Client: The target is the urease accessory protein UreE from Nevskiaceae.

Target sequence: MLRLTTVADARDVRCAPRELVLSFAERSRSRLRSVLDDGTDVGVLLPRGTVLRGGDLLRAETGEVVRVRAAIEPLYRVTAREDDADPRFSLLRAAYHLGNRHVPLMLAPQALHLEQDPVLREMLQRLGLIVAECVAPFEPESGAYGGGHRHDHDAQGGSLGEQLSREAHARRAVDLSTLQFHR

Starting minibinder: VASREEIISEFKRLIIRAKAMARWLKSGEDRRRGLAAADEIERKSNSGEDDPLATARKLLRLLRELEEIAAR

Predicted complex (target, then binder):
């Protein structure tokens, strides 16, 4: 089993690396067992709280560098109705409400993507949006606020830590199989 | 946005992964069931009986089940 234990730098790549194809839930785990694109058995062992993105590089204990790629997943694609008077504002409002619920979102110029949840679909449809099912790679926004919704008015230390833990559990609830490998 | 060809290629990769994971299982019955499930998903996808959404849901569920069995 090839053990992938550290994040590598792009400068460490010498040739086309083998690829590890993972869902978003899998990329959010500190420990998982998987296979490379050639069928090689691998173990991923990373520090807790590490979230991998498509294009990230992992170093094996053998010295080999492997590239992560985002797997395709069943998602919702959220768009405005064709007769919407202000389609951009309708999507902006939806993103605000989903952000308040700490829902991971992948943003596109005229669409939102999120993991399938019937409760969220009903909410979005009540906001007047079209919710279609699709299959696509899922790489939600994370850079500005990885610990959930926080505006610093209430984020005195422990509040941030609680939000980070809550978001991790919400992702586990969506994909319970990825949480059963040891973390 | 992924093209149809890209989606089909990704499904082939996920099926290979599911079969590899099934072969790791300790129980001969679990191995046979895992391999048969992967083959059935592939067959329904290739025949068009299942659309890409149904195929993706079945593959991710199968991979989750195989990981759970392997963790026992």
């Amino acid at each position: 089993m090839l053990r992938l234990t550290t994040v590598a730098d792009a400068r460490d790549v010498r040739c086309a690396p083998r690829e590890l194809v993972l869902s978003f839930a899998e990329r959010s785990r500190s420990r998982l067992r998987s296979v490379l694109d050639d069928g090689t058995d691998v173990g991923v062992l990373l520090p807790r709280g590490t979230v991998l993105r498509g294009g990230d590089l992992l170093r094996a204990e053998t010295g080999e560098v492997v590239r992560v790629r985002a797997a395709i997943e069943p998602l919702y694609r959220v768009t405005a109705r064709e007769d919407d008077a202000d389609p951009r504002f309708s999507l902006l409002r939806a993103a605000y409400h989903l952000g308040n619920r700490h829902v991971p979102l992948m943003l596109a110029p005229q669409a939102l993507h999120l993991e399938q949840d019937p409760v969220l679909r009903e909410m979005l449809q009540r906001l007047g949006l079209i919710v279609a099912e699709c299959v696509a790679p899922f790489e939600p926004e994370s850079g500005a606020y990885g610990g959930g919704h926080r505006h610093d008015h209430d984020a005195q230390g422990g509040s941030l830590g609680e939000q980070l833990s809550r978001e991790a559990h919400a992702r586990r609830a969506v994909d319970l199989s990825t949480l059963q490998f040891h973390r | 946005v992924a093209s149809r060809e890209e989606i089909i290629s990704e499904f082939k990769r996920l099926i290979i992964r599911a079969k590899a994971m099934a072969r790791w299982l300790k129980s001969g019955e679990d191995r046979r069931r895992g391999l048969a499930a992967a083959d059935e998903i592939e067959r329904k996808s290739n025949s068009g009986e299942d659309d890409p959404l149904a195929t993706a849901r079945k593959l991710l569920r199968l991979l989750r089940e195989l990981e759970e069995i392997a963790a026992r």

Consultant: All structures and changes in binding discussed here are computed predictions, not laboratory measurements.

Client: What does R17K do in the binder's first helix?

Consultant: It is predicted to be highly advantageous and becomes the baseline. The starting design has no reliable placement on the target. With lysine, position 17 forms a salt bridge with target E26, hydrogen-bonds to the V21 backbone and rests against V35. Arginine is also positive, so the difference probably lies in how lysine's compact tip fits this site.

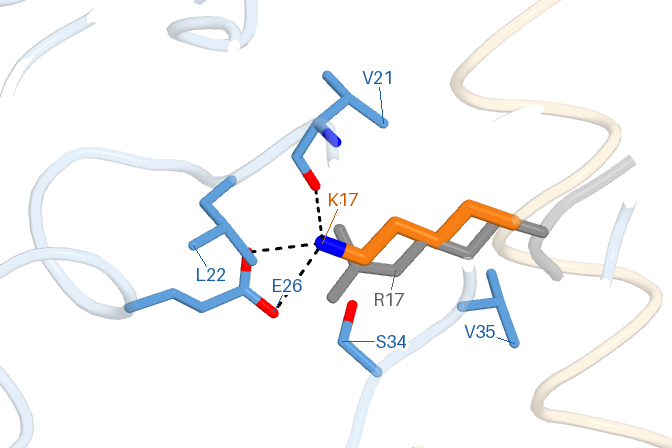
R17K beside target V21, L22, E26, S34 and V35, with the old side chain gray, the new one orange and target residues blue. Dashes in these pictures mark polar contacts in a single prediction; the text goes by what most predictions agree on, which may be fewer bonds.

Client: And A56I, in the third helix?

Consultant: The calculation strongly disfavors it. Alanine sits against target P74 and V135. Isoleucine reaches I72 as well, but the binder shifts, suggesting that a bulky, branched side chain has too little room here.

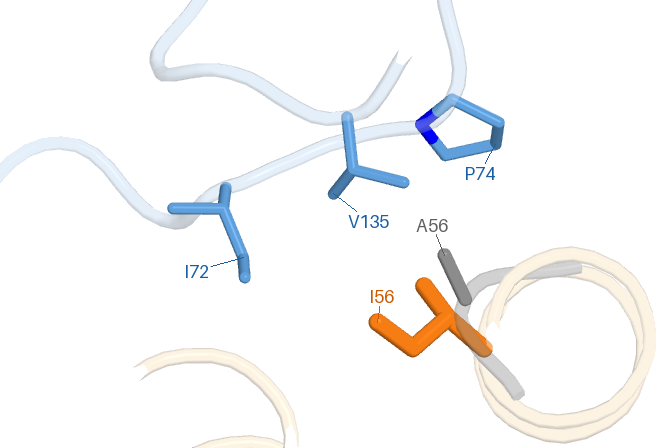
A56I with target I72, P74 and V135.

Client: What about its neighbor, R57E?

Consultant: That is expected to hurt. Arginine pairs with target E133, hydrogen-bonds to Q116 and touches P74. Glutamate gives these up and puts a negative charge near E133, a likely repulsion, and the binder moves.

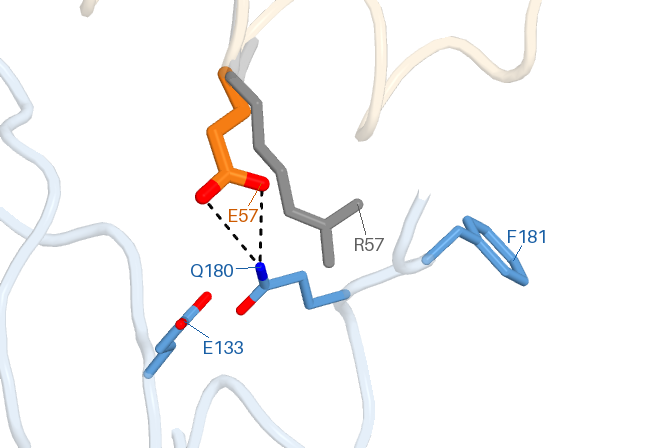
R57E with target E133, Q180 and F181, the old binder overlaid on the new pose.

Client: Suppose R13P and K17L come together?

Consultant: The variant is far less likely to bind, by the model, and cannot be placed reliably. Binder R13 had lain against the like-charged target R69, but proline risks disrupting the helix, while leucine cannot make K17's polar bonds. This step does not separate the two effects.

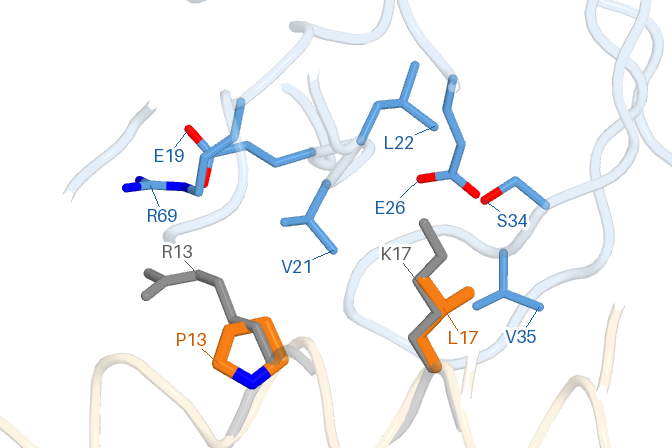
R13P and K17L overlaid on the earlier pose, near target V21, E26, V35 and R69.

Client: How does E10I with K17V fare?

Consultant: It is expected to be a much weaker binder, again without a dependable pose. Isoleucine cannot replace binder E10's salt bridge to target R69, nor valine the one from K17 to target E26. Either loss could matter.

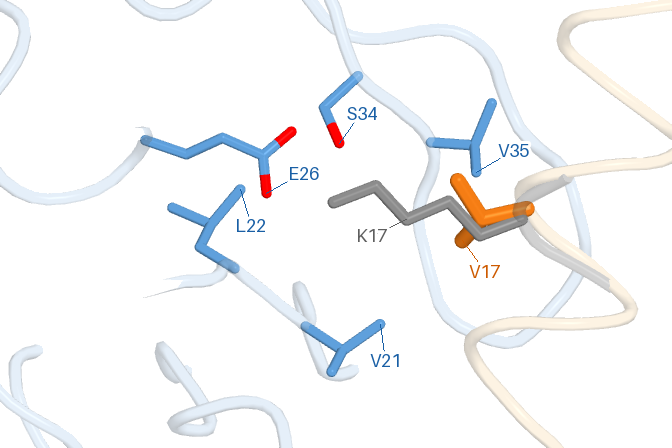
K17V overlaid on the earlier pose, near target V21, E26 and V35.

Client: What happens with F11Y in the first helix?

Consultant: It is predicted to be damaging. Phenylalanine touches target I72 and V135, whereas tyrosine keeps only I72, and binder A56 loses target P74. The added hydroxyl may suit this nonpolar patch poorly.

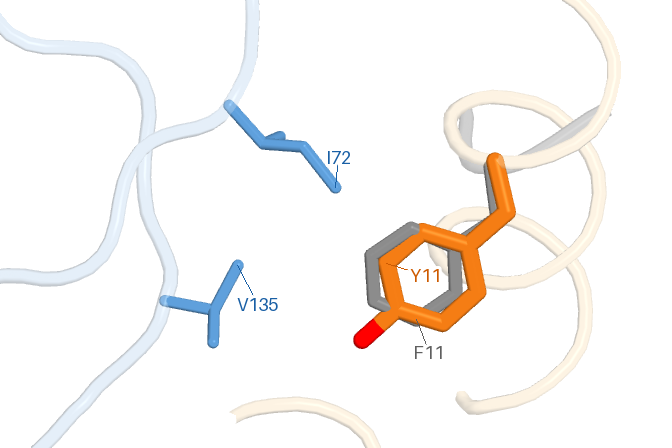
F11Y with target I72 and V135.

Client: And F11V combined with R57N?

Consultant: The calculation disfavors the pair. Valine makes no lasting contact where the ring met target I72 and V135. Asparagine only grazes V135, giving up arginine's links to target P74, Q116 and E133, and the binder repositions. Both side chains may be too short, though their shares are unknown.

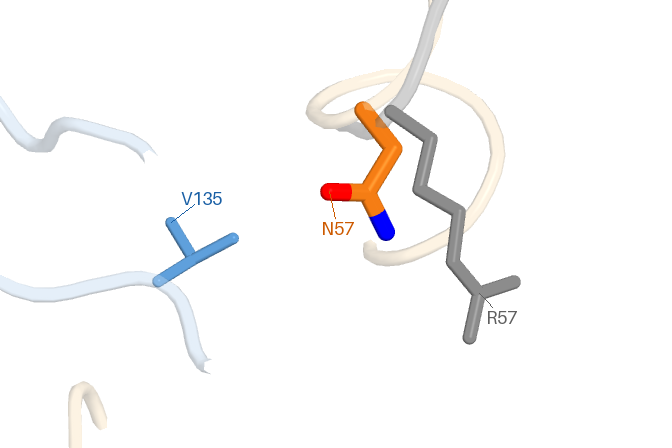
R57N with target V135, the old binder overlaid on the new pose.

Client: What does E10F do alone?

Consultant: It is expected to hurt. The ring spreads over target V21, A70, A71 and I72, but glutamate's salt bridge with R69 disappears. The extra packing apparently does not make up for losing a polar group here.

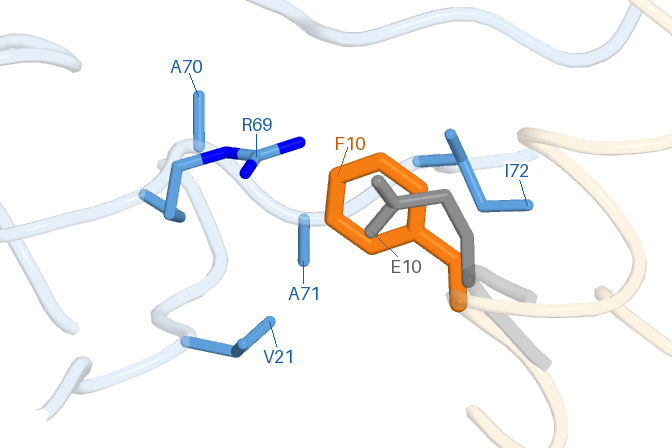
E10F with target V21, R69, A70, A71 and I72.

Client: And K17A alone?

Consultant: That substitution is predicted to be severely damaging, leaving the binder's placement uncertain. Alanine cannot bond to target E26 or the V21 backbone as lysine does. Losing K17 might therefore be enough to explain the two paired steps that removed it.

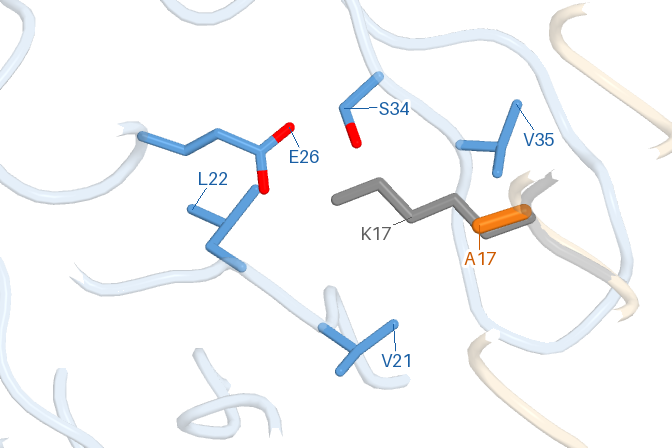
K17A overlaid on the earlier pose, near target V21, E26 and V35.

Client: What about E10Q with R13A?

Consultant: This pair is favored by the calculation, and both join K17 in the baseline. Glutamine trades the salt bridge to target R69 for hydrogen bonds to the backbone of A70 and I72, while lying against A71 and I72. Its amide can donate hydrogen bonds, which charged glutamate cannot. Alanine removes a positive charge beside target R69 and touches D37.

The binder settles differently, its E6 now pairing with target R69 and meeting P137, and its A2 reaching target A136. Both substitutions make chemical sense, but neither can take the credit alone.

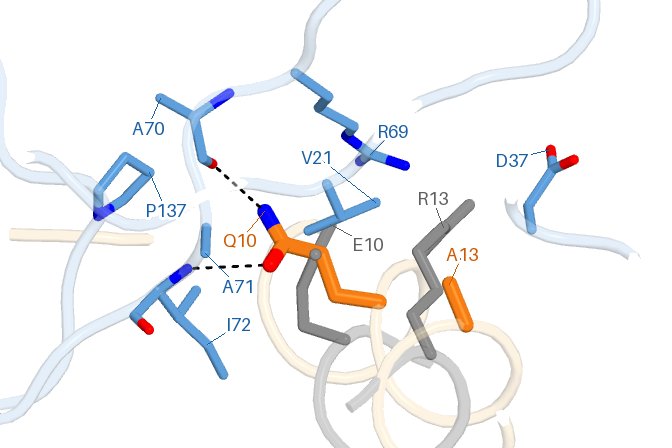
E10Q and R13A with target D37, R69, A70, A71, I72 and P137.

Client: From that baseline, how do D30E and R57W do?

Consultant: They are predicted to be tolerated, with no real gain, and are not kept. Position 30, in the binder's second helix, has no stable contact either way. Binder R57 now only brushes target E133 and V135. Tryptophan covers those plus P74 and C134, so more contact need not mean a better design.

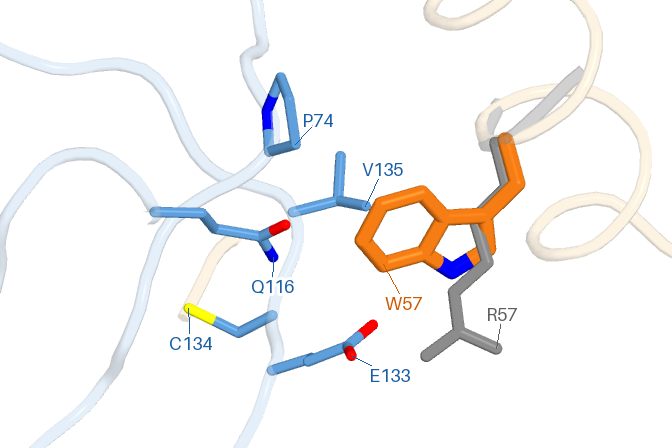
R57W with target P74, Q116, E133, C134 and V135.

Client: And S9N, in the first helix?

Consultant: It makes the design less likely to bind, by the model. Serine hydrogen-bonds to target R69, while asparagine finds no steady partner. The binder shifts and its E6 also loses R69, so the small hydroxyl may help hold that arrangement together.

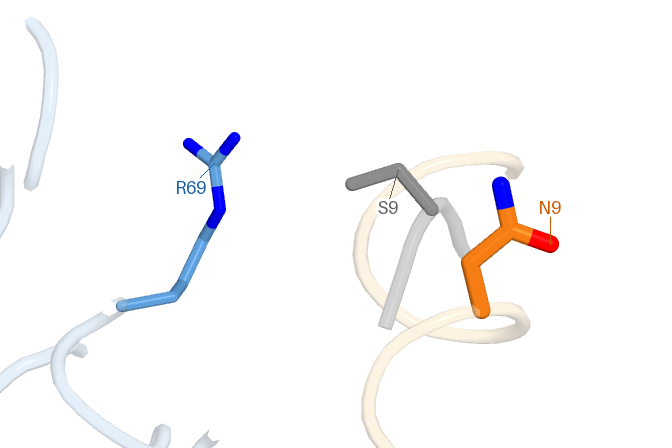
S9N with target R69.

Client: What does nearby I7L do?

Consultant: The calculation is indifferent, so I7 stays. Both side chains lie against target I72 and V135, which seem to accept either hydrophobic shape.

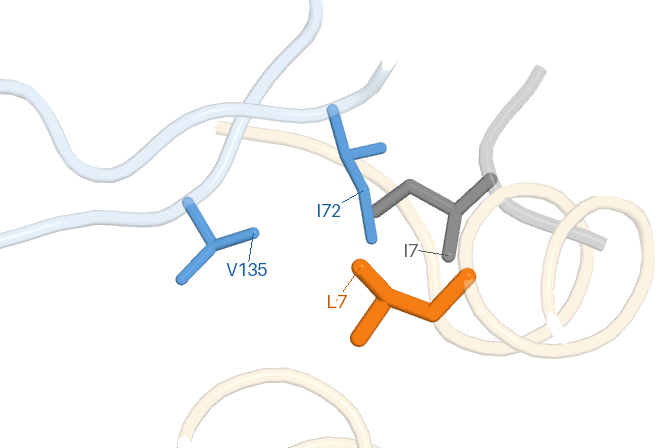
I7L with target I72 and V135.

Client: How does K17A fare on this baseline?

Consultant: It is expected to hurt badly here too. Alanine still touches target V35, but the bonds to E26 and V21 vanish and the binder moves. The contacts around binder Q10 apparently cannot stand in for them.

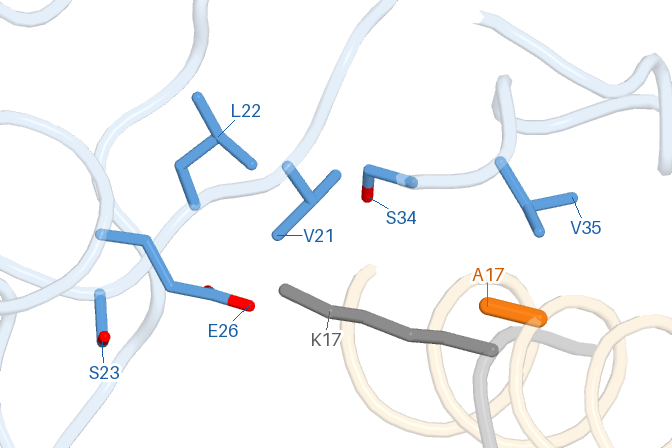
K17A with target V21, L22, S23, E26, S34 and V35.

Client: And L53M, in the third helix?

Consultant: It is predicted to be tolerated, leaving the baseline unchanged. Methionine leans on target V135 as leucine does, consistent with their similar size and nonpolar character.

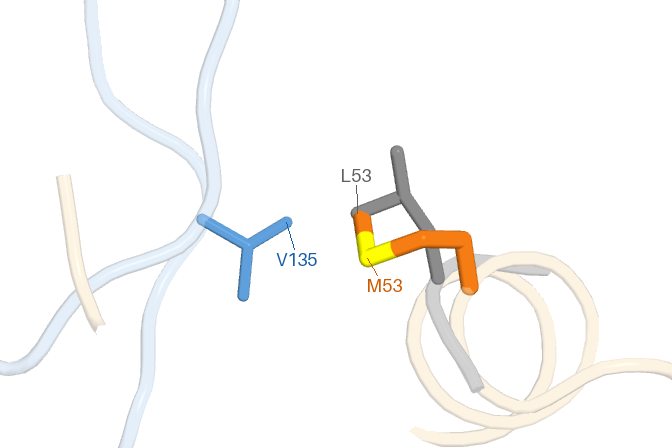
L53M with target V135.

Client: What if I7L and D30E are combined?

Consultant: Together they are expected neither to help nor to hurt, and are not carried forward. Leucine preserves the contacts with target I72 and V135, and binder position 30 still has no regular partner.

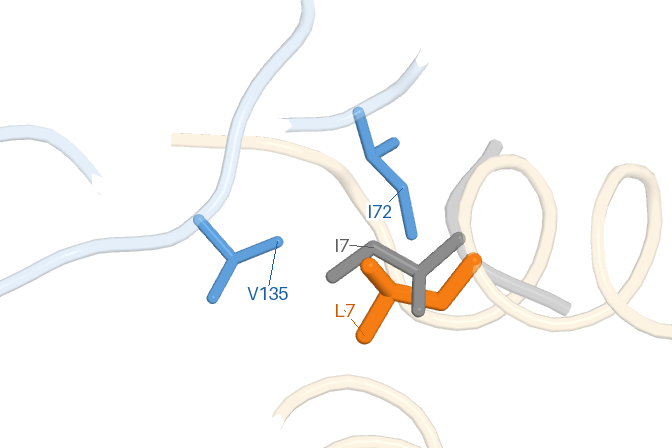
I7L, from the paired step, with target I72 and V135.

Client: What about K17M?

Consultant: The calculation heavily disfavors it. Methionine is long enough to touch target V21 and V35, but it makes neither the backbone hydrogen bond nor the E26 salt bridge, and the pose changes. This points to lysine's charged tip as the important part.

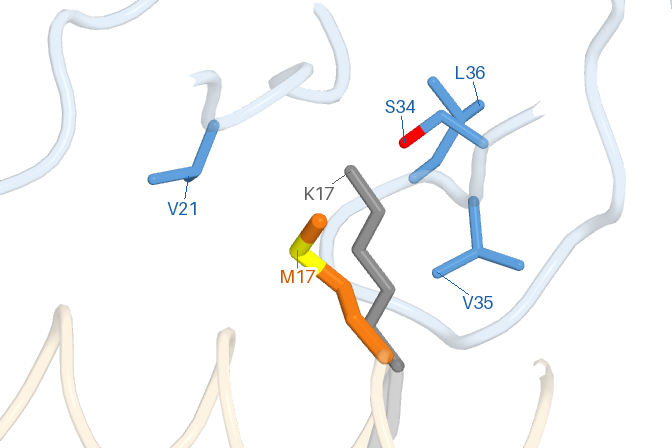
K17M with target V21, S34, V35 and L36, the old binder overlaid on the new pose.

Client: And K19R, further along that helix?

Consultant: The variant is about as likely to bind, by the model, so K19 stays. Neither side chain engages the target consistently. A backbone hydrogen bond appears between binder V1 and target H113, without evident benefit.

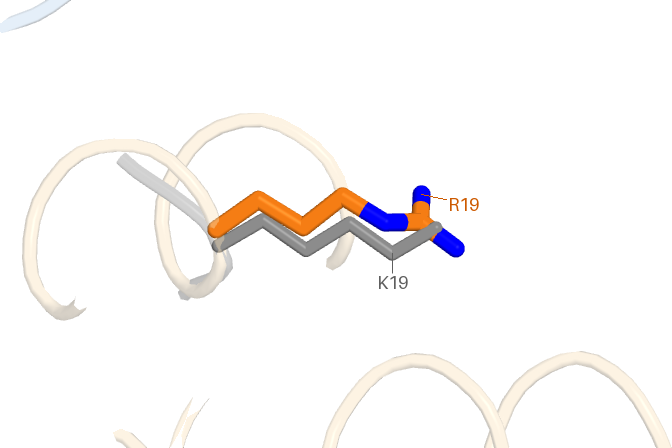
K19R, with no target residue near enough to draw.

Client: Which design is best overall?

Consultant: The one carrying E10Q, R13A and R17K, which is expected to be a far stronger binder than the start and has a confidently predicted interface.

Its sequence: VASREEIISQFKALIIKAKAMARWLKSGEDRRRGLAAADEIERKSNSGEDDPLATARKLLRLLRELEEIAAR

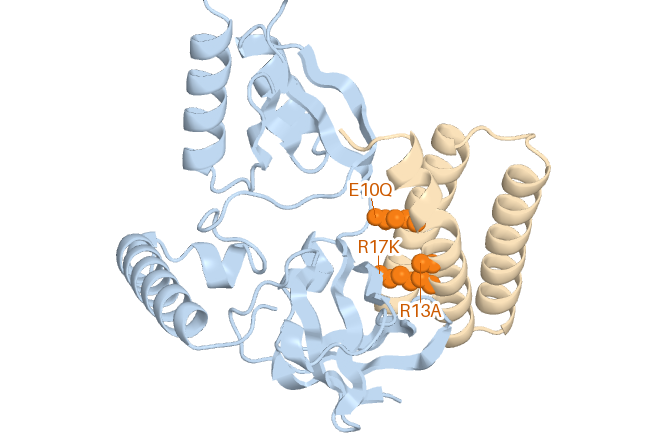
The final complex, with the target pale blue, the binder pale orange and the side chains of E10Q, R13A and R17K as orange spheres.

Client: So what does this target want from a binder?

Consultant: Above all, the predictions favor lysine at binder position 17, reaching target E26 and the V21 backbone. They also favor glutamine at 10, bonding to the target backbone at A70 and I72, together with alanine at 13, while a small hydroxyl at 9 and an acid at 6 engage target R69.

Nonpolar contacts surround these bonds. Binder I7, L14, L53 and L60 cover the target's I72, P74 and V135 patch, and binder A20 and W24 lie by target V35. Of these, only 7 and 53 are varied, and both accept a similar hydrophobic residue.

The predictions argue against replacing K17, even with arginine, and against isoleucine at 56, asparagine at 9, phenylalanine at 10, tyrosine at 11 or a negative charge at 57 facing target E133.